# Designing a minibinder against the edge of the RsmD sheet

The target is the 16S rRNA (guanine(966)-N(2))-methyltransferase RsmD from Spirochaetales, possibly one domain of it: MRITGGRYLNRTVLFPKSGPGGSIRPSMDRMRQSIFNILGDLSGCSFLDLFAGSGIIGLEAASRGAEPVVLVEKDRHKRETVLKNLSWVETDIKLYSVPAESFVARCTDRFNIIFLDPPFRYGYKDDLVRRILDRKLLKEEGLLLIHHPKQEDWPESFPGCPRRDTRRYGQSVVEIYAFSAT

The starting design is a 67-residue minibinder: MFDDDDDDDYEVIIRVRMKNFVLFAIFSNGKLKDKKFYGDNATEEEKQKAIQEAIELYKEYLKKYKQ

Co-folded model of the target and the binder:
């Protein structure tokens, strides 16, 4: 896959070996391009990519000026591929090889944008979002984005964090929640 | 800090960018577990400098993470 905009435009991002080698590229490319066009210039924004996979979401953010960027991916079989993808990146970008739940429980940083792309069978999605908000990982005026399959229903709001937008890309949906302290 | 427990798979990767190469230092439980170098050939002196910088960055991470 390739980065769709910003300073790293067209740089190749390697995908970890699983299934047909990342053959679901067309809908993922369109979704990423659309979402990051909506987000716009991310200069001055810190970005958290939970369930980072190859790191492509965090790299799209970095390409558009986000810094620091934090990637969380528990699967160590993906690590060598992710490190290769990070080896050419100038942006301040960090990788934590830990479960998303453990990262959220221990993290003391706050982020302007948090992106969640949990696996389909991840059973604790609602609880994880509530913990992110309870532990104040999302800065004021920050955005929480959730990628989910179209079959899932997600609430109109979390406490202090109403849904502002829903974007549909075939079988994929991205919800955008905005933190509103007052 | 988080050492010596069932969280052996809680790994923090510290990146040190040098002039002609990048070090990724992998830490777990207060210990350096692995090192990966990417880029042109670096001298042993340059590699050791990068490793030492990674160790100092990890110490600062541990202080911040405990707060």
């Amino acid at each position: 896959m390739r980065i769709t905009g910003g300073r790293y435009l067209n740089r190749t991002v390697l995908f970890p070996k699983s299934g047909p080698g990342g053959s679901i590229r067309p809908s993922m490319d369109r979704m990423r391009q659309s979402i990051f066009n909506i987000l716009g210039d991310l200069s001055g924004c810190s970005f958290l990519d939970l369930f980072a996979g190859s790191g492509i979401i965090g790299l799209e953010a970095a390409s558009r000026g986000a810094e620091p960027v934090v990637l969380v991916e528990k699967d160590r079989h993906k690590r060598e591929t992710v490190l290769k993808n990070l080896s050419w990146v100038e942006t301040d970008i960090k990788l934590y090889s830990v479960p998303a739940e453990s990262f959220v429980a221990r993290c003391t940083d706050r982020f302007n944008i948090i992106f969640l792309d949990p696996p389909f069978r991840y059973g604790y999605k609602d609880d994880l979002v509530r913990r992110i908000l309870d532990r104040k990982l999302l800065k004021e005026e920050g955005l929480l984005l959730i990628h989910h399959p179209k079959q899932e229903d997600w609430p109109e709001s979390f406490p202090g964090c109403p849904r502002r937008d829903t974007r549909r890309y075939g079988q994929s949906v991205v919800e955008i929640y905005a933190f509103s302290a007052t | 800090m988080f050492d010596d427990d069932d969280d052996d798979d809680y790994e923090v990767i510290i990146r040190v960018r040098m002039k002609n190469f990048v070090l990724f230092a992998i830490f777990s439980n207060g210990k350096l577990k692995d090192k990966k170098f990417y880029g042109d050939n670096a001298t042993e002196e340059e590699k050791q400098k990068a490793i030492q910088e990674a160790i100092e960055l990890y110490k600062e991470y541990l202080k911040k993470y405990k707060q």

The target site comprises a strand (Ile93 to Ser97), a helix (Arg79 to Ser87), the loop between them and a second helix carrying Ser102, Phe103 and Arg106. The binder's first strand pairs with the target strand, while its other two face the Arg79 helix.

All structures and binding outcomes here come from a structure prediction model, with nothing measured in an assay. Each round makes replacements in the template, the best design so far.

## The binder's sheet and the target's strand

Round 1, p.Val22Gln + p.Lys64Tyr, underperforms in silico. Binder Val22 only grazes target Ser87, while binder Lys64 forms a salt bridge with target Asp109 that tyrosine cannot reproduce. The lost charge may matter, but the variant has no reliable pose to inspect.

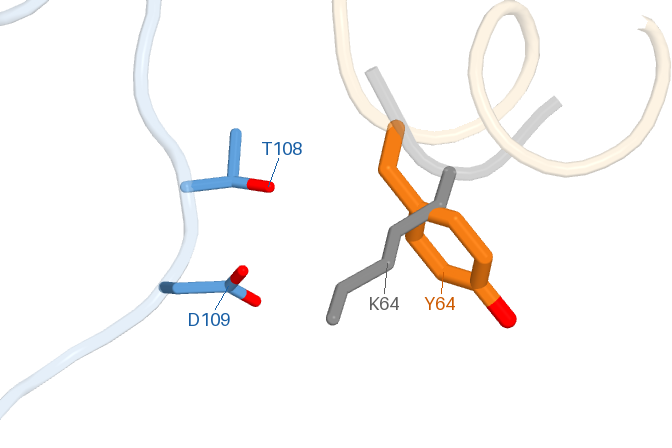
Position 64 in p.Lys64Tyr beside target Thr108 and Asp109, with the old side chain gray, the new one orange and target residues blue. In every panel, a dashed line is a polar contact in that particular model; some don't hold up in repeat predictions, and the text doesn't count them.

In round 2, p.Val22Ala + p.Phe24Arg is predicted to be severely damaging. Binder Phe24 rests on target Leu83, Leu86 and Ser87, a largely greasy patch that probably suits a charged arginine poorly. The model cannot place the variant confidently.

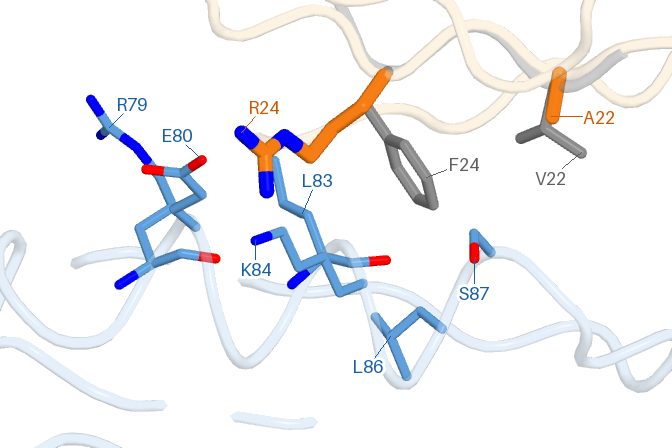
p.Phe24Arg and p.Val22Ala laid onto the earlier pose, near target Leu83, Leu86 and Ser87.

Round 3 brings p.Glu11Asn + p.Ile14Phe, which outperforms in silico and becomes the template. Binder Glu11 forms salt bridges with target Arg76 and Arg79; asparagine trades them for a hydrogen bond to Arg79 and keeps the backbone pairing with target Ser97. The new Phe14 brushes target Lys94, and binder Tyr10 gains contact with target Tyr96 and Phe103. Closer packing may outweigh the lost charge pairs, though neither replacement is tested alone.

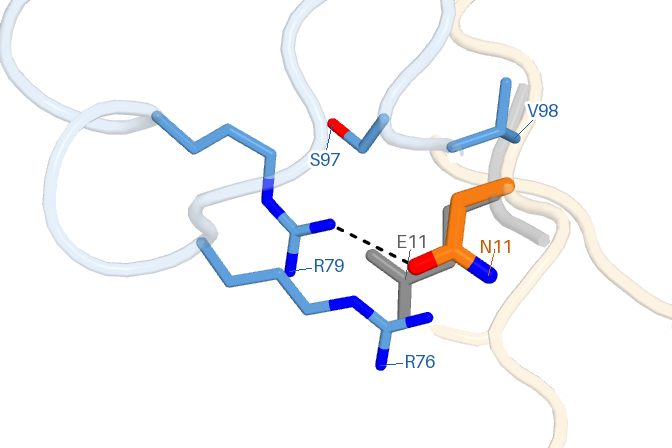
p.Glu11Asn with target Arg76, Arg79, Ser97 and Val98.

With p.Phe24Asp + p.Lys64Gln, round 4 underperforms badly in silico. A carboxylate replaces the ring lying on the target's leucines, and glutamine removes the charge that pairs with target Asp109. Either could explain why no dependable pose emerges.

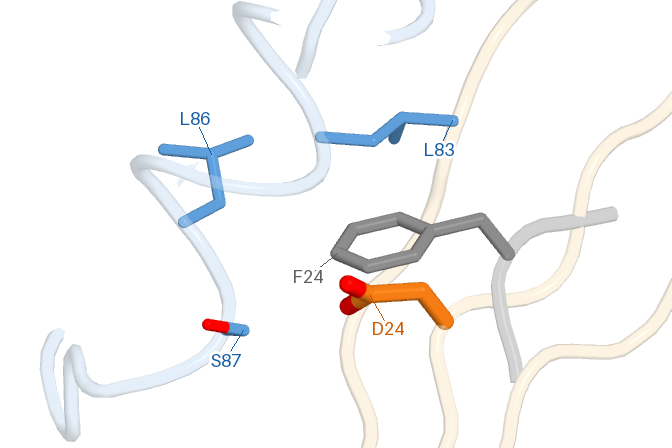
p.Phe24Asp beside target Leu83, Leu86 and Ser87.

Round 5's p.Ile13Met + p.Arg15Leu is predicted to be highly damaging, leaving the pose uncertain. Binder Ile13 pairs with and leans on target Leu95, and methionine is less inclined to form a strand. Binder Arg15 hydrogen-bonds to the backbone of target Leu86, Val89 and Thr91, which a leucine side chain cannot do.

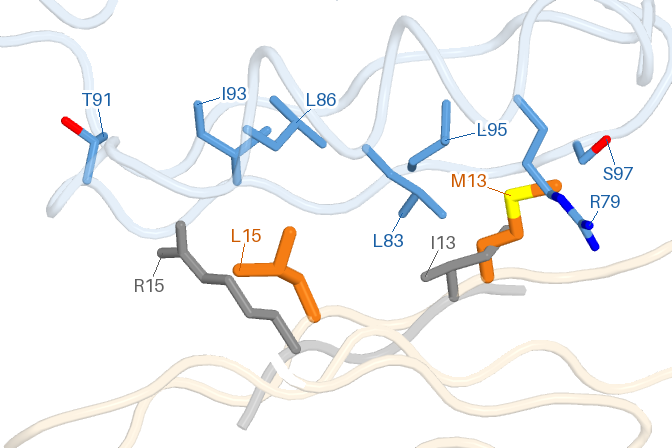
p.Ile13Met and p.Arg15Leu among target Leu86, Thr91, Ile93 and Leu95.

## The two ends of the paired strand

Round 6 tries p.Tyr10Met + p.Phe14Tyr and underperforms by a wide margin in silico, with no trustworthy pose. Binder Tyr10 nestles among target Tyr96, Val98, Ser102, Phe103 and Arg106. Its removal seems a likelier cause than the hydroxyl added at position 14, which has only a glancing contact.

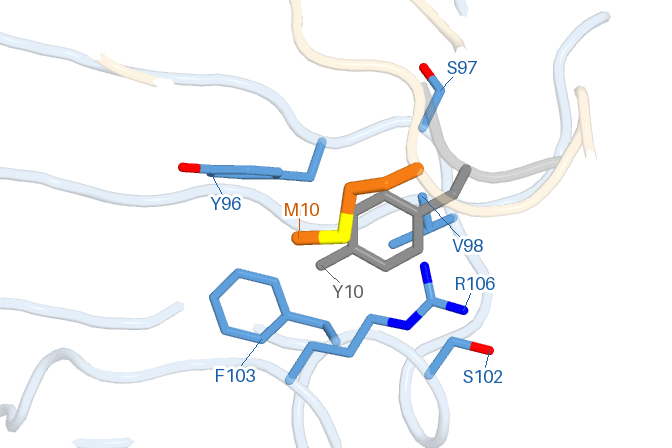
p.Tyr10Met with target Tyr96, Val98, Ser102, Phe103 and Arg106.

For round 7, p.Arg17Tyr + p.Tyr65Asn is predicted to be strongly damaging. Binder position 17 still hydrogen-bonds to the backbone of target Val89. Position 65 exchanges packing against target Arg106 and Thr108 for a hydrogen bond to Thr108. These modest changes do not explain so large a drop.

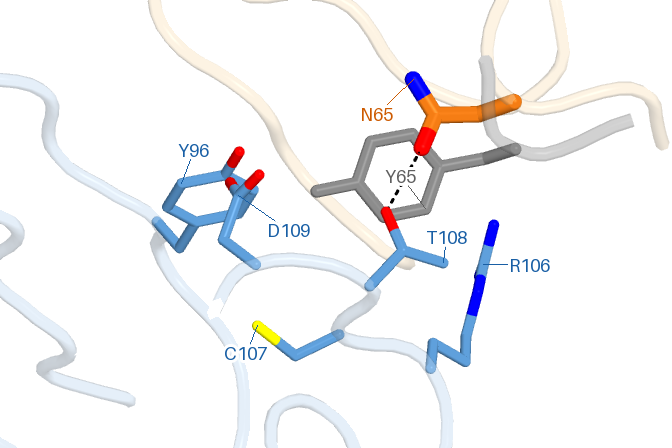
p.Tyr65Asn near target Arg106, Cys107 and Thr108.

In round 8, p.Tyr10Phe + p.Arg17Tyr underperforms sharply in silico and cannot be placed reliably. Binder position 10 keeps its ring and loses only the hydroxyl, which may matter near target Ser102 and Arg106. However, p.Arg17Tyr is shared with round 7, so losing the arginine that reaches target Val89 is also a suspect.

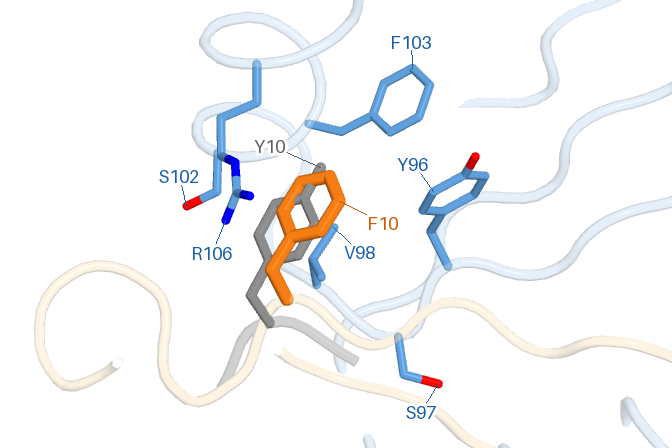
p.Tyr10Phe among target Tyr96, Val98, Ser102, Phe103 and Arg106.

Round 9, p.Arg17Pro + p.Phe24Tyr, is predicted to be very damaging, and its pose is unresolved. Proline cannot donate a hydrogen bond to target Val89 and may distort the binder's strand. Tyrosine brings a polar hydroxyl toward target Leu83 and Leu86.

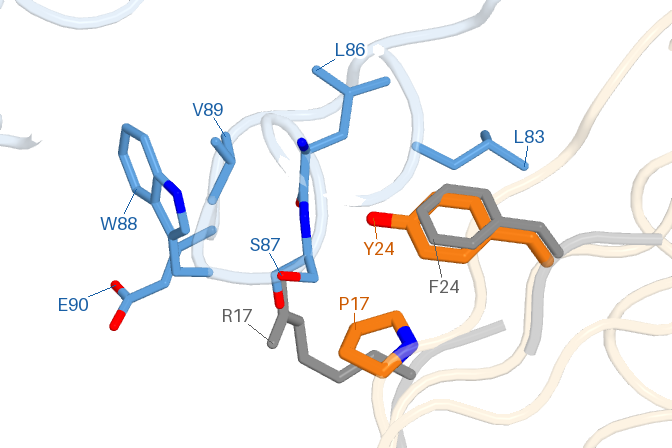
p.Phe24Tyr and p.Arg17Pro beside target Leu83, Leu86, Ser87 and Val89.

The pair in round 10, p.Tyr10Ser + p.Tyr38Trp, underperforms heavily in silico. Serine is too small to fill the space by target Val98 and Phe103, while tryptophan may crowd target Leu83, Lys84 and Ser87, where binder Tyr38 sits. Without a credible pose, both remain inferences.

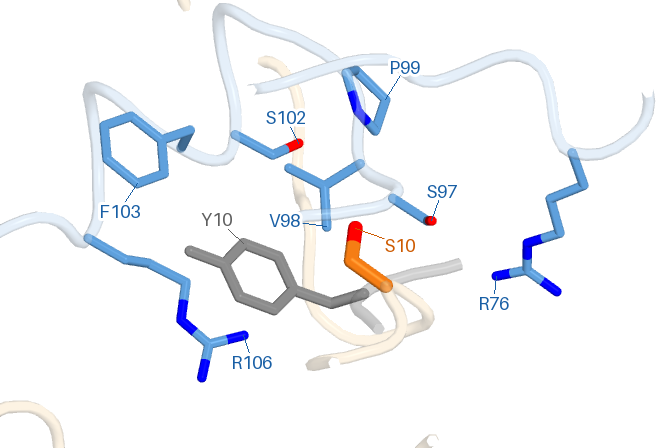
p.Tyr10Ser laid onto the earlier pose, near target Val98, Ser102, Phe103 and Arg106.

Round 11 combines p.Tyr10Glu + p.Phe14Val + p.Phe24Leu + p.Tyr38Gly and is predicted to be severely damaging. The binder gives up rings facing the target's strand and both its helices. So much lost packing could account for the lack of a settled pose, but no single replacement can be blamed.

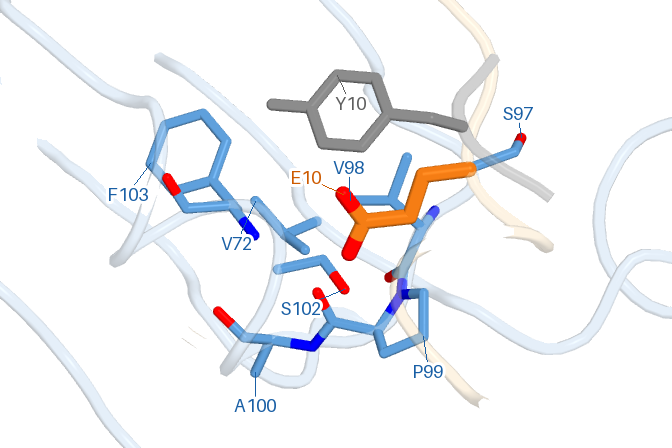
p.Tyr10Glu laid onto the earlier pose, near target Val98, Ser102 and Phe103.

## The face against the Arg79 helix

In round 12, p.Ile13Val + p.Lys36Tyr is predicted to be advantageous and is carried forward. Valine, β-branched like isoleucine, preserves the pairing and packing with target Leu95. Binder Lys36 forms a salt bridge with target Glu80 and touches Leu83; tyrosine instead lies across Arg79, Glu80 and Leu83. Binder Asn11 also gains a hydrogen bond to the backbone of target Ser97. Broader coverage of the helix may help, though the replacements share the credit.

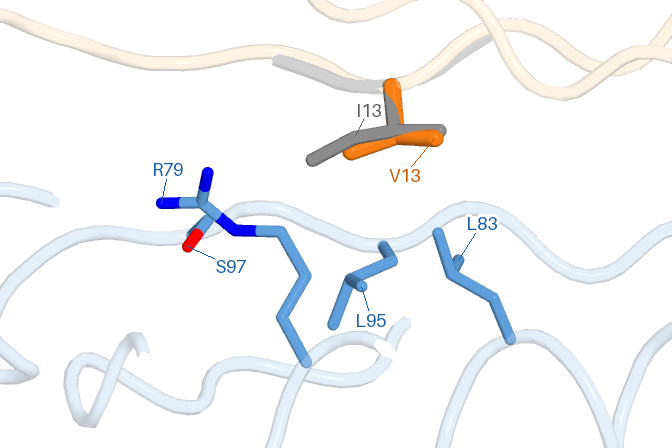
p.Ile13Val with target Arg79, Leu83, Leu95 and Ser97.

Round 13's p.Asp6Phe + p.Phe24Pro + p.Asp34Ser + p.Tyr38Phe underperforms drastically in silico, yielding no convincing pose. In the template, binder Asp6 has no lasting contact, Asp34 skims target Arg79, and Tyr38 hydrogen-bonds to the backbone of target Glu80. Proline at 24 is the main suspect, since it removes the ring from the leucine patch and fits poorly within a strand.

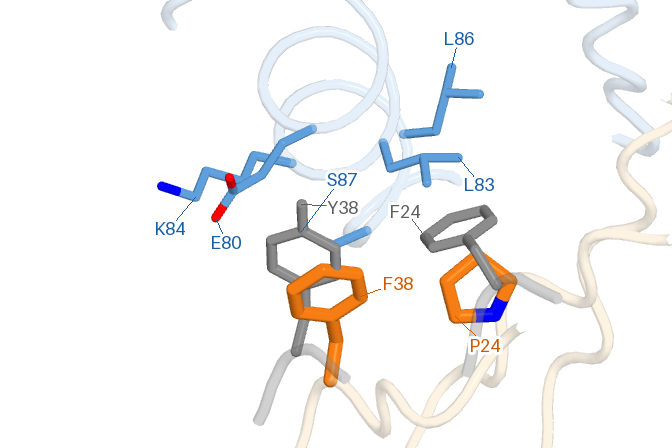
p.Tyr38Phe and p.Phe24Pro facing target Glu80, Leu83, Lys84, Leu86 and Ser87.

Round 14, p.Phe2Lys + p.Asp9Asn + p.Ile26Val + p.Tyr38Phe, outperforms in silico and becomes the template. Binder Phe38 gives up the bond to target Glu80 but stays against Leu83, Lys84 and Ser87, suggesting that its ring matters more than the hydroxyl. Binder Val26 still meets target Arg79, Asn9 lightly touches target Ser97 to Pro99, and position 2 stays out of contact. Elsewhere, binder Val13 reaches target Leu83, and binder Arg17 bonds to the backbone of target Ser87. The gain cannot be assigned to one replacement.

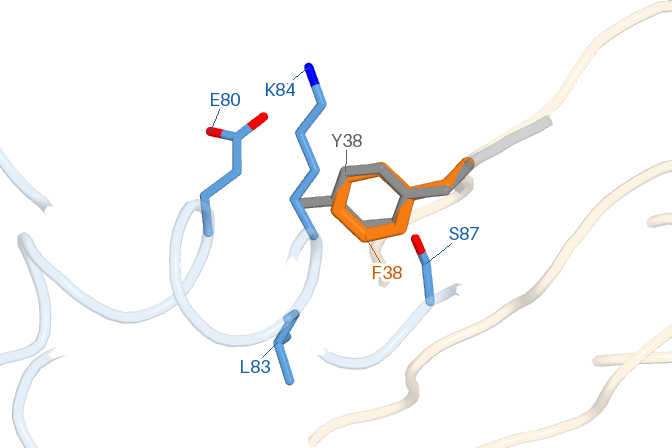
p.Tyr38Phe against target Glu80, Leu83, Lys84 and Ser87.

## Around target Tyr96 and the binder's second helix

With p.Val12Ala + p.Val26Ala + p.Tyr61Ala + p.Tyr65Leu, round 15 is predicted to be highly damaging. Binder positions 12 and 61 both let go of target Tyr96, position 26 scarcely reaches target Arg79, and position 65 loses its slight contact with target Thr108. Binder Arg15 also loses its bond to target Leu86. The smaller side chains probably hollow out the interface and may loosen the binder's fold.

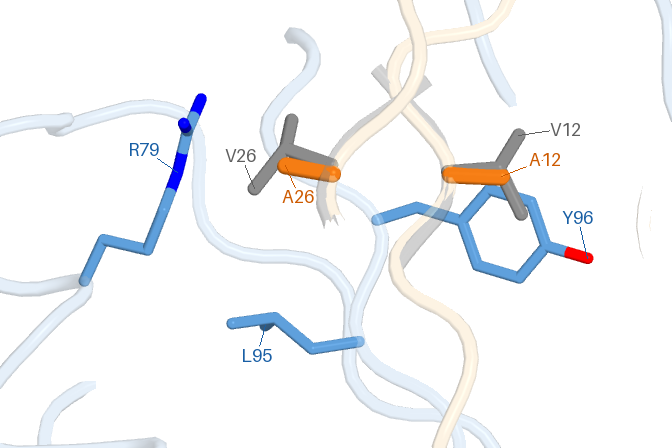
p.Val12Ala and p.Val26Ala with target Arg79, Leu95 and Tyr96.

Round 16, p.Ala42Pro + p.Lys59Glu, is predicted to be tolerated, leaving the template unchanged. Neither binder position, one in a loop and one in the second helix, has a steady target contact before or after.

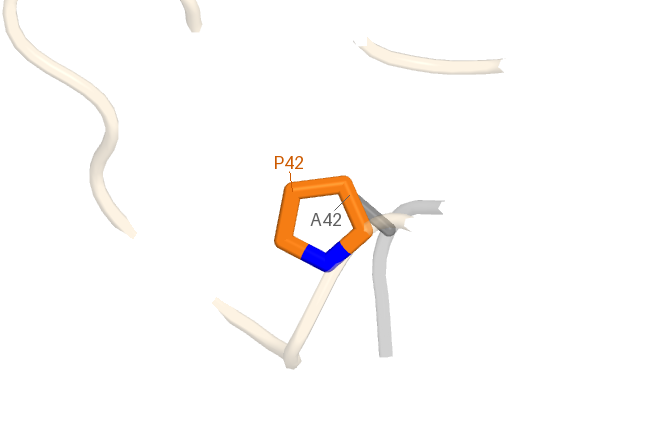
p.Ala42Pro, with no target residue close enough to be drawn.

In round 17, p.Leu57Lys + p.Tyr65Lys performs about level with the template in silico and is not adopted. Binder position 57 stays clear of the target. Lys65 swaps a faint contact with target Thr108 for a hydrogen bond to the backbone of target Arg106, while binder Arg17 loses its bond to target Ser87. The changes may offset each other.

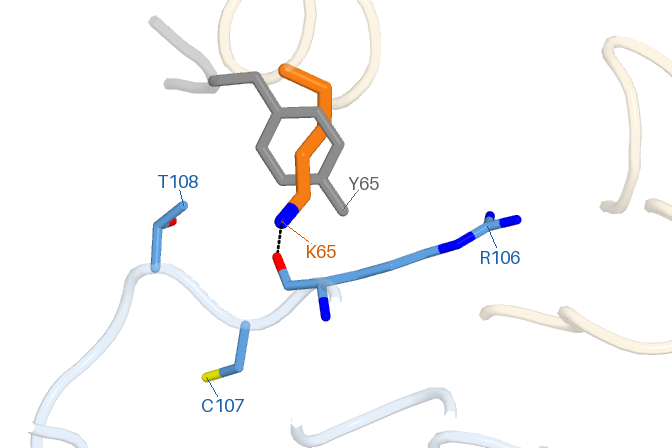
p.Tyr65Lys near target Arg106, Cys107 and Thr108.

## What the target asks of a binder

The best design is the round 14 template, which also carries the replacements from rounds 3 and 12: MKDDDDDDNYNVVFRVRMKNFVLFAVFSNGKLKDKYFFGDNATEEEKQKAIQEAIELYKEYLKKYKQ

It far outperforms the start in silico, and its predicted interface is confident.

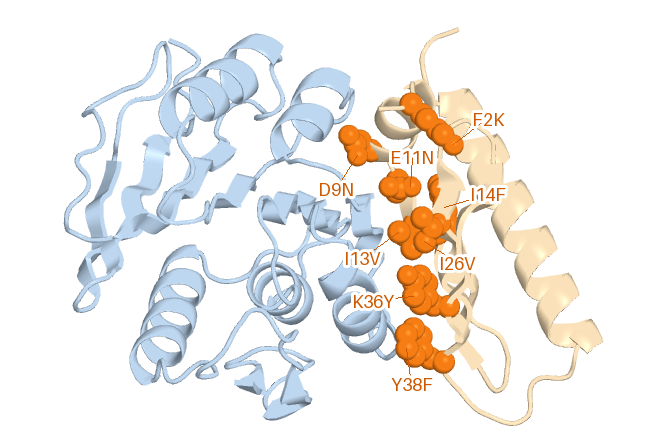
The whole final complex, target pale blue and binder pale orange, with side chains that differ from the start as orange spheres.

The predictions favor a binder strand that pairs with target Leu95 and Ser97, using a small polar residue at 11 and a β-branched one at 13. At one end, binder Tyr10 fills the space by target Val98 and Phe103, while binder Val12 and Tyr61 cover target Tyr96. At the other, binder Arg15 and Arg17 donate hydrogen bonds to the target backbone between Leu86 and Thr91.

Against the Arg79 helix, the favored surface is mostly aromatic: binder Phe24, Tyr36 and Phe38 around target Leu83, with binder Val26 and a salt bridge from Asp34 engaging target Arg79.

The predictions argue against charge or proline on the leucine patch and against trimming the packing residues to alanine. Every variant that replaces binder Tyr10, Arg15, Arg17 or Phe24 fares far worse in silico, even with similar side chains. Those replacements always come with others, so the evidence is not conclusive, but these four are the residues to preserve first.